Biochemist: One aspartate stands out on this target: a surface acid on a helix, with several binder residues gathered around it. The target is the bacteriophage Gp15 protein from Eubacteriales, and the binder is a nanobody.
Target sequence: MMNPFSLPTELEVGGELYKIRTDYRAVLDILTAYSDPELDAADKTQVLVEILYIDYETIPPERIGEAVKQATWFIDANLPADNKPKPVSMNWFKDAPVLIPEINKNIGTEVRSVKYMHWWTFFGAYMQIGGDGLYSSILNVRQKKAKGEKLEKWESKFYKENQALCDLDWEQHQKEREAVEKLIG
Starting binder sequence: QVQLVESGGGLVQAGGSLRLSCAASGYTASIYAAGWFRQAPGKEREGVAAMRWIGGSTLYADSVKGRFTISRDKGKNTVYLQMDSLKPEDTATYYCAARNYSALFTGELQWGQGTQVTVSS

The predicted pose of the binder on its target:
């Protein structure tokens, strides 16, 4: 039974409860891996299940589909899909430099220095990001471009000034990172 | 986090071979890439070889191309560095390193303790 005043630490798969890694860093590992073009669908399922479920080896293979469904529910933070962007609208790999400062502002501390923070707490701070910030403007432009909608004059100016952030380009960002990593590992 | 334990270092004559191993344990599903660095006395630590954990893509320093091979045993969570045609200038402490997906934001690497490779002439 779900308690809306408690933060989940387990997920039910096939009538059994499985402990999960609830720290926001575990979920960011999953979300960042989902943006990696070298991973196919089976790789993504493996990453999701092995990162989220502490005892993933005990999940029967025939129940992996349900385990993925429950994990997705947890990552979406049990939010209604009405007027807030879902994690899939975000490129966590590309956007961390602009996203983390906004979340720090809302939480009032440096989230990268804390020992533990439940994913729902972290994502709740994301949901409080104001509509007038840099990140919210990036999301708005991306959504309009994906739907084929015209940009307002100020949105076109914003896009021109922030084109790299507005264009979702995992491959280019990945190539730039790999070039740097050739020398440092 | 991830723990990395190197093994396989030692003393070898020039022209010989060694195989270094790095066993990864803990939270290994989060690893984006793993690789090897080395540091000779009086020099800065330098990258030697790296590979993507799942995808298998590899990178090598120019000084070791054709002589060193990085590989991974997925079942054992172990990455290897096969070092052939060793030269005295390969003498160094060799370190295993790994970077998880979230460390792409912070630039942070997880490091092993290091293993000594000495190549005598």
């Amino acid at each position: 039974m779900m308690n809306p005043f408690s933060l989940p630490t387990e997920l039910e798969v096939g009538g059994e409860l499985y402990k999960i890694r609830t720290d926001y860093r575990a979920v960011l590992d999953i979300l960042t891996a989902y943006s990696d073009p070298e991973l196919d669908a089976a790789d993504k399922t493996q990453v999701l299940v092995e990162i989220l479920y502490i005892d993933y080896e005990t999940i029967p293979p025939e129940r992996i589909g349900e385990a993925v469904k429950q994990a997705t529910w947890f990552i979406d933070a049990n939010l209604p899909a009405d007027n807030k962007p879902k994690p899939v609208s975000m490129n966590w790999f590309k956007d961390a430099p602009v996203l983390i400062p906004e979340i720090n502002k809302n939480i009032g501390t440096e989230v990268r220095s804390v020992k533990y923070m439940h994913w729902w707490t972290f994502f709740g701070a994301y949901m409080q990001i104001g509509g007038d910030g840099l990140y919210s403007s990036i999301l708005n432009v991306r959504q309009k471009k994906a739907k084929g909608e015209k940009l307002e004059k100020w949105e076109s100016k914003f896009y021109k000034e922030n084109q790299a952030l507005c264009d979702l380009d995992w491959e280019q960002h990945q190539k730039e990172r790999e070039a740097v990593e050739k020398l440092i590992g | 986090q991830v723990q990395l334990v190197e093994s396989g270092g030692g003393l070898v004559q020039a022209g010989g071979s060694l195989r270094l191993s790095c066993a990864a344990s803990g939270y290994t599903a989060s690893i984006y890439a793993a690789g090897w660095f080395r540091q000779a006395p009086g020099k800065e630590r330098e990258g030697v070889a790296a590979m993507r954990w799942i995808g298998g893509s590899t990178l090598y320093a120019d000084s070791v191309k054709g002589r060193f091979t990085i590989s991974r045993d997925k079942g054992k969570n172990t990455v290897y560095l096969q070092m052939d045609s060793l030269k005295p200038e390969d003498t160094a402490t060799y370190y295993c390193a790994a970077r998880n997906y979230s460390a792409l934001f912070t630039g942070e690497l997880q490091w092993g303790q290091g293993t000594q490779v000495t190549v005598s002439s």
Numbering runs sequentially along each chain. Which residue is that aspartate, and what meets it?

Structural biologist: It is the target's D29. In the starting model, the binder's Y27 and S30 from CDR1 and Y101 and S102 from CDR3 all contact it. Nearby, CDR2 faces the target's acidic E38, while the tip of CDR3 reaches greasy F93 and A96. All of this is computed, not measured: a structure prediction model supplies the poses, and its interface score is the basis for judging each sequence change.

Biochemist: Start with F105Y, in CDR3. The old phenylalanine packs against the target's F93 and A96. Judge the F105Y variant: is binding to the target predicted to drop?

Structural biologist: No, it is predicted to climb, plainly, so F105Y is carried forward. Y105 still packs on F93 but leaves A96, and the pose shifts. Elsewhere S30 lets go of D29, and Y101 loses its hydrogen bond to D36. The listed contacts don't explain the gain; all that is certain is that tyrosine keeps the aromatic ring and adds a polar hydroxyl.

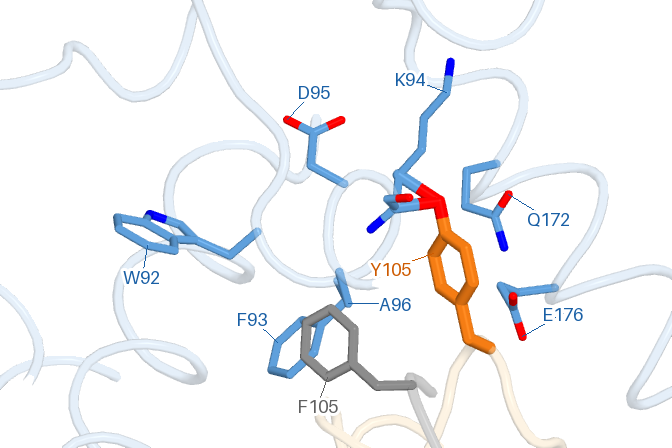
Close-up of F105Y, with the old side chain in gray, the new one in orange and target residues, including F93 and A96, in blue. Only one of the repeated predictions is pictured each time, with dashes for its possible hydrogen bonds; some don't hold up in repeat predictions, and the text doesn't count them.

Biochemist: Same position, then: Y105W. The tyrosine now there rests on the target's F93. I'm curious whether Y105W is predicted to leave the target bound more firmly than the running best does.

Structural biologist: No, about as firmly, so the tyrosine stays. W105 packs on both F93 and A96, and after a shift in pose Y101 regains its hydrogen bond to D36. Tryptophan is also a large aromatic, which probably explains why it is tolerated, though the extra contacts bring no predicted gain.

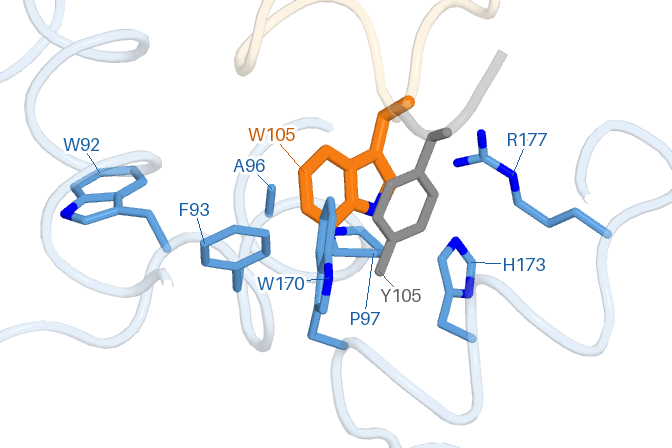
Close-up of Y105W, with target residues including F93, A96 and R177.

Biochemist: Over to CDR2, and S57R. The serine only just reaches the target's E38. What's the predicted effect of S57R on binding to the target?

Structural biologist: Neutral. The running best is unchanged. R57 packs on E38 and forms salt bridges with E38 and E178, a sensible match of positive with negative charge. Why that earns nothing in the prediction, the contacts don't say.

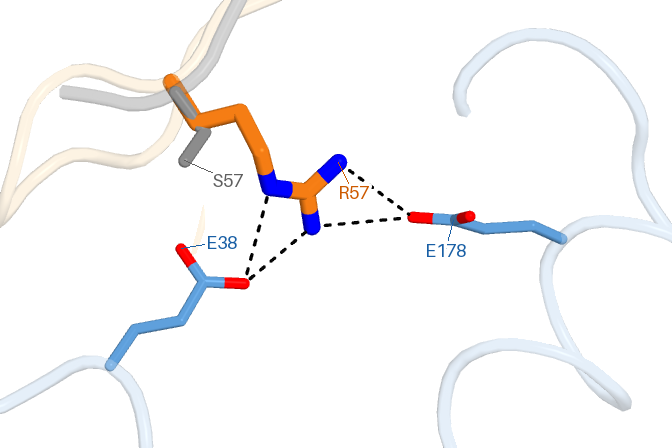
Close-up of S57R, with target residues E38 and E178.

Biochemist: Next, a triple mutant, G55S/Y105F/L109Y. G55, in CDR2, has no steady contact; in CDR3, Y105 packs on the target's F93 and L109 on its L183. Judge the variant: is binding predicted to drop?

Structural biologist: No, it is expected to hold steady, and none of the three is kept. S55 hydrogen-bonds to E38, but F105 makes only slight contact with A96, and Y109 with E181. The pose shifts, and Y101 again reaches D36. Gains and losses may cancel, but with three replacements together, nobody can say what each is worth.

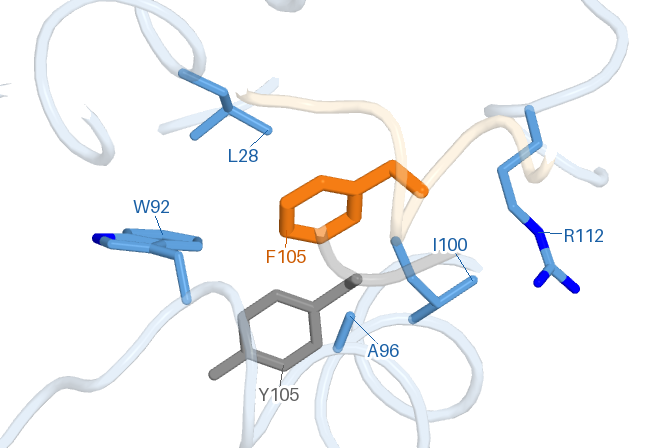
Close-up of Y105F from the triple mutant, the old binder laid onto the new pose, with target residues including W92, A96 and I100.

Biochemist: Now S102L, in CDR3. In the running best, the serine packs on the target's F93. I'd appreciate your insight: is S102L predicted to leave the target bound more firmly than the running best does?

Structural biologist: No, just about as firmly, so S102 stays. The pose shifts, and L102 packs on R25, L28 and D29, while its backbone hydrogen-bonds to D29. Leucine suits L28, but it has nothing polar to offer charged R25 or D29, which may be why the added contact doesn't pay.

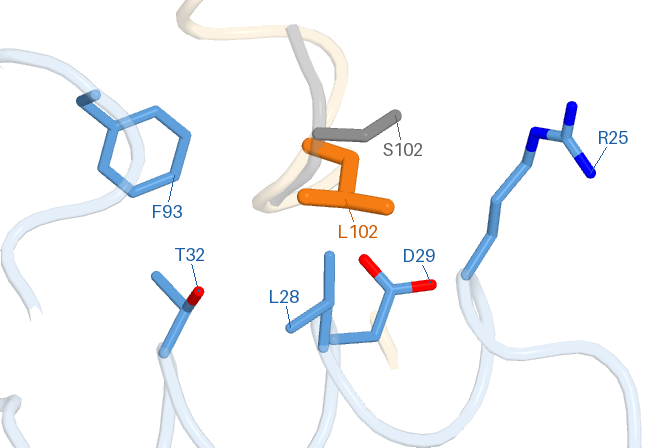
Close-up of S102L, with target residues including R25, L28 and D29.

Biochemist: A double mutant next, Y27L/L59D. In CDR1, Y27 packs on the target's R21 and I51 and hydrogen-bonds to D29. In CDR2, L59 lies against the target's E181. What's the predicted effect on binding?

Structural biologist: Positive, and plainly so; both replacements are carried forward. L27 keeps its packing on R21 and I51 but gives up the hydrogen bond to D29. D59 makes only slight contact with L183. As the pose shifts, S30 returns to D29, R52 packs on E38, and Y101 regains its bond to D36. Those regained contacts may outweigh the lost one, but the pair can't be separated.

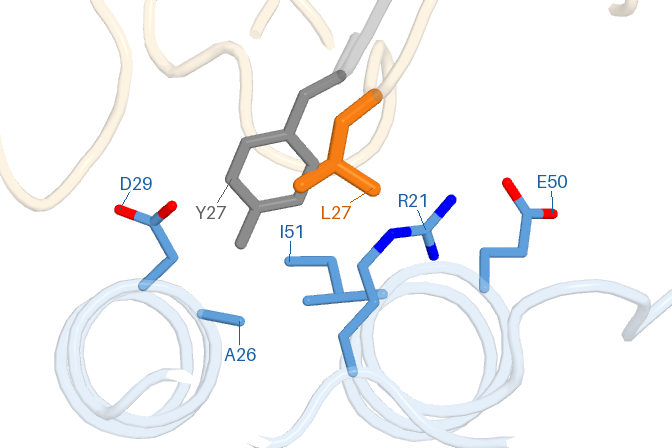
Close-up of Y27L, with target residues including R21, D29 and I51.

Biochemist: Then G56N/R99I/S102Y. G56, in CDR2, lies near the target's E38, and R99, in CDR3, near V180 and E181, both with slight contact. S102 hydrogen-bonds to D29 through both backbone and side chain. Judge the variant: is binding predicted to drop?

Structural biologist: No, it is predicted to climb, again plainly, and all three join the running best. Y102 packs on R25 and L28 and keeps the backbone hydrogen bond to D29. N56 and I99 make no steady contact, and CDR2 loses some of its hold on E38 and D43. The likeliest contributor is Y102, whose aromatic ring can sit well against both a greasy leucine and a positive arginine, but no mutant tests it alone.

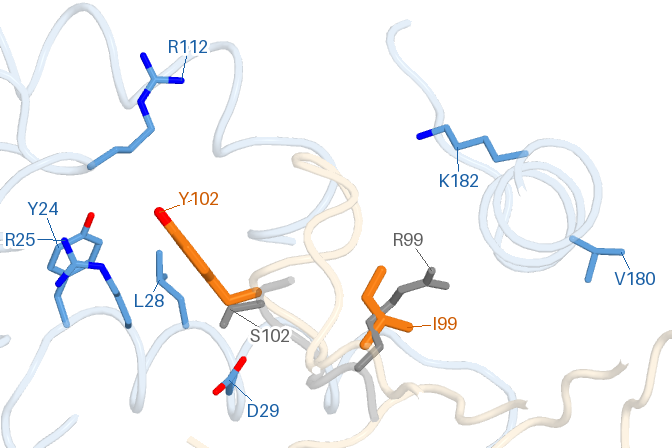
Close-up of S102Y and R99I, with target residues including R25, L28 and V180.

Biochemist: Y32Q/Y105D is next. Y32, in CDR1, only grazes the target's D36, and Y105 packs on its A96. I'm curious whether this pair is predicted to leave the target bound more firmly than the running best does.

Structural biologist: No, far less firmly, so both tyrosines stay. Q32 picks up a hydrogen bond to R177, but D105 touches nothing steadily. The pose shifts, and S30 loses D29. A small charged side chain can't replace an aromatic ring against a greasy surface, so D105 is a plausible culprit, though Y32Q may share the blame.

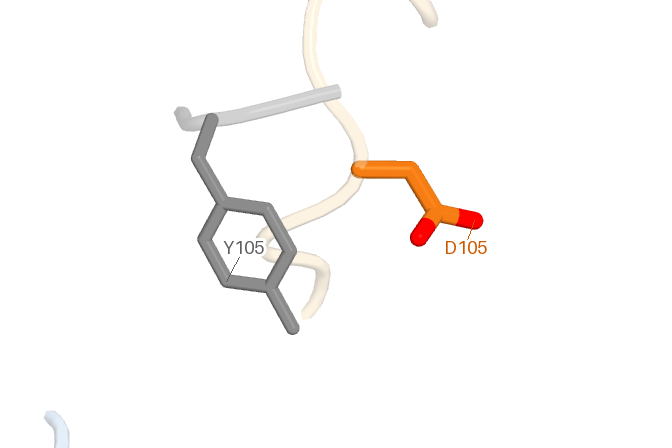
Close-up of Y105D, the old binder laid onto the new pose, with no target residue close enough to be drawn.

Biochemist: A single replacement now, Y101N, in the middle of CDR3. The tyrosine packs on the target's D29, T32, A33 and D36, and hydrogen-bonds to D36. What's the predicted effect on binding?

Structural biologist: Negative, and strongly so. Y101 remains. N101 packs on D29 alone, and the pose shifts, costing S30 its contact with D29 and Y102 its contact with R25. Asparagine is polar but much smaller and has no ring, so it probably can't cover the same surface.

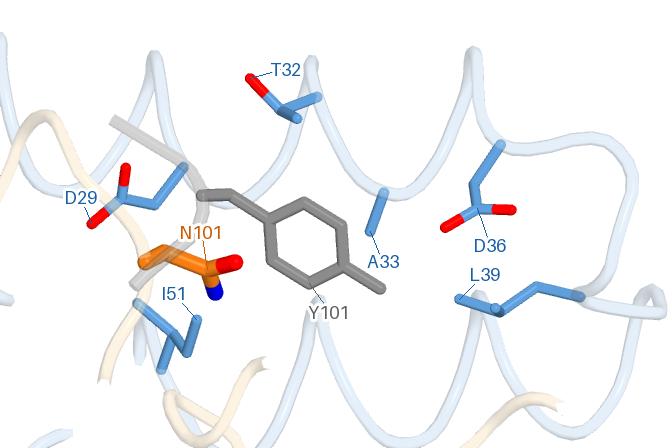
Close-up of Y101N, with target residues including D29, T32, A33 and D36.

Biochemist: Further along CDR3, L104D. The leucine packs on the target's F93. Judge the L104D variant: is binding predicted to drop?

Structural biologist: Yes, it is predicted to drop, plainly, so L104 stays. D104 has no steady contact, and Y101 loses its hydrogen bond to D36. R52 gains a salt bridge with E38, but that doesn't rescue the mutant. The likely reason is simple: a charged side chain is a poor partner for the greasy ring of F93.

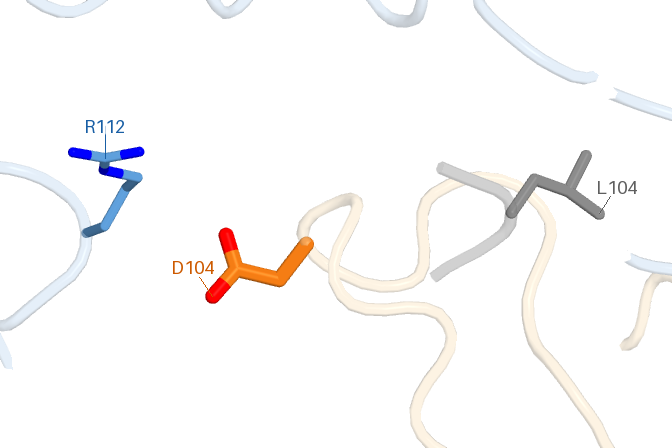
Close-up of L104D, the old binder laid onto the new pose, with target residue R112.

Biochemist: What about N100D/Y105F, both in CDR3? N100 comes close to the target's D29 without packing firmly, and Y105 packs on A96. Is this pair predicted to leave the target bound more firmly than the running best does?

Structural biologist: No, far less firmly, and neither is kept. D100 makes no steady contact, while F105 moves to L28 and D29. S30 swaps D29 for E50, and L27 comes away from R21. Placing a second negative charge near D29 could well repel, but Y105F changes at the same time, so that stays a suspicion.

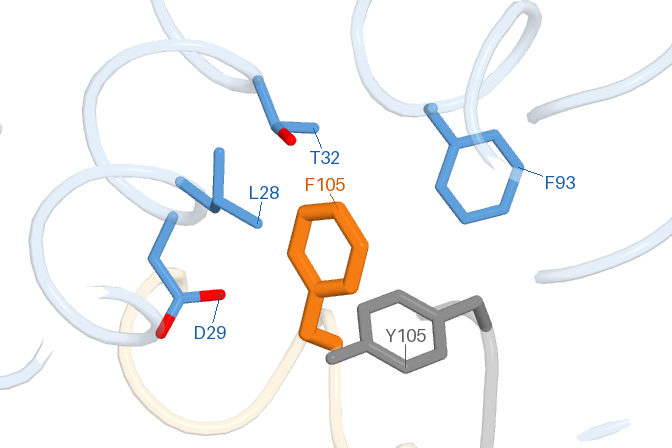
Close-up of Y105F from the double mutant, the old binder laid onto the new pose, with target residues including L28, D29 and F93.

Biochemist: N100D comes up again in Y32W/D59E/N100D. Y32 lies at the edge of the target's D36, D59 packs on V180, and N100 is again near D29. What's the predicted effect on binding?

Structural biologist: Negative, again strongly; the running best stands. W32 packs on A179 and E59 on V180 and I184, but D100 has no steady contact. S30 and Y101 both leave D29, and L27 leaves R21. Repulsion between D100 and D29 would fit here too, though the other two replacements could also be at fault.

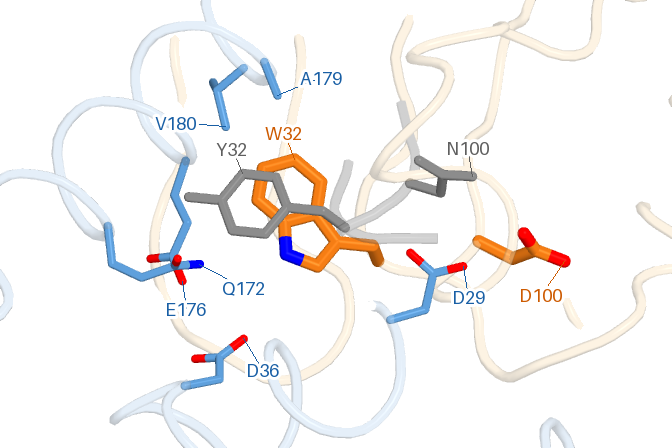
Close-up of Y32W and N100D, with target residues including D29, D36 and A179.

Biochemist: Back to CDR2 with S57K. As before, the serine barely meets the target's E38. Judge the S57K variant: is binding predicted to drop?

Structural biologist: No, it is predicted to climb, plainly, and S57K is carried forward. K57 packs on E38 and forms a salt bridge with it. The pose shifts, and Y32 now hydrogen-bonds to E178 and packs on E181. Opposite charges probably help, but S57R offered the same attraction in an earlier background without a gain, so charge alone isn't the whole story.

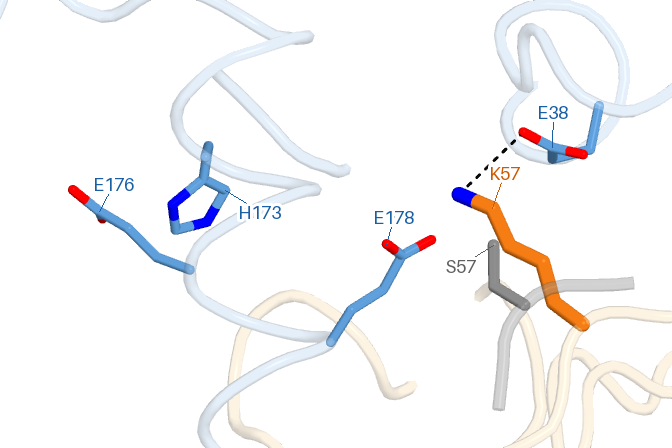
Close-up of S57K, with target residues including E38 and E178.

Biochemist: Next, L27Q/Y101T. L27 packs on the target's R21 and I51; Y101 covers D29, T32, A33 and D36 and hydrogen-bonds to D36. I'm curious whether this pair is predicted to leave the target bound more firmly than the running best does.

Structural biologist: No, far less firmly, so both residues stay. The model can't settle on a reliable placement, so there are no new contacts to interpret. Threonine, like asparagine, lacks tyrosine's large ring, which may well matter at 101. What L27Q adds to the damage is unknown.

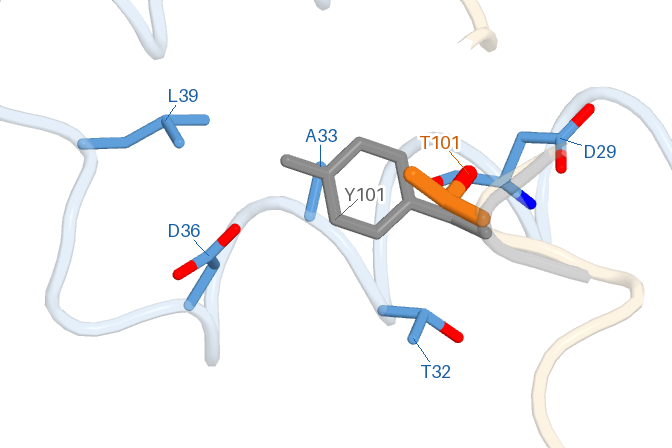
Close-up of Y101T, the variant laid onto the earlier design's pose, with target residues including D29, T32, A33 and D36.

Biochemist: And S30F, in CDR1? The serine packs on the target's D29. What's the predicted effect on binding?

Structural biologist: Negative, and strongly so, which leaves S30 in place. Here too the model gives no trustworthy pose, so the new contacts can't be read. Phenylalanine is far bulkier than serine and can't hydrogen-bond through its side chain, so it probably suits a tight spot beside an aspartate badly.

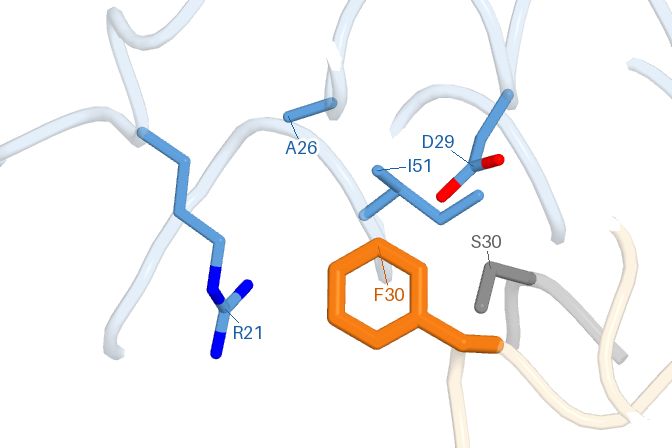
Close-up of S30F, with target residues including R21, D29 and I51.

Biochemist: So which design ends up as the overall best?

Structural biologist: The one with S57K, which also carries F105Y, Y27L/L59D and G56N/R99I/S102Y. Its predicted binding is far better than the starting design's, and its modelled interface is confident.
Final binder sequence: QVQLVESGGGLVQAGGSLRLSCAASGLTASIYAAGWFRQAPGKEREGVAAMRWIGNKTDYADSVKGRFTISRDKGKNTVYLQMDSLKPEDTATYYCAAINYYALYTGELQWGQGTQVTVSS

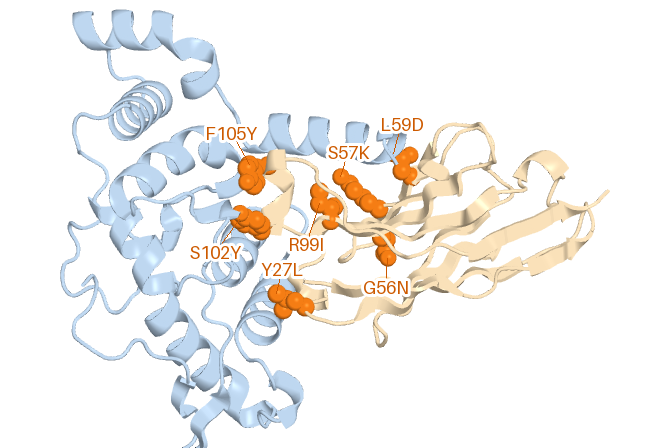
The whole final complex, target in pale blue and binder in pale orange, with the side chains that differ from the start as orange spheres.

Biochemist: What, then, does this target want from a binder?

Structural biologist: The predictions favor a CDR3 built on aromatic and greasy side chains. Position 101 wants tyrosine, covering D29 through D36; asparagine alone costs a great deal. Position 104 wants a greasy residue against F93, not an acid. Position 105 favors tyrosine and tolerates tryptophan; phenylalanine is less clear, and aspartate looks poor, though it was only modelled alongside Y32Q. At 102, tyrosine looks promising beside R25 and L28, but it arrived in company, and leucine brought no gain.

Biochemist: And the other two loops?

Structural biologist: In CDR1, keep position 30 small beside D29. Leucine at 27 suits R21 and I51, though its value was never isolated. Y32 contacts E178 and E181 in the final model, and both mutants that replaced it fared badly, always with other changes. In CDR2, lysine at 57 answers the acidic E38, and R52 supports it with salt bridges to D36 and E178. D59 pairs with K182 in the final model, but its own contribution is unproven. The things to avoid are bulk at 30, loss of the ring at 101, acid at 104 and, more tentatively, a new acid at 100, close to D29. Whether any of these designs really binds remains unknown.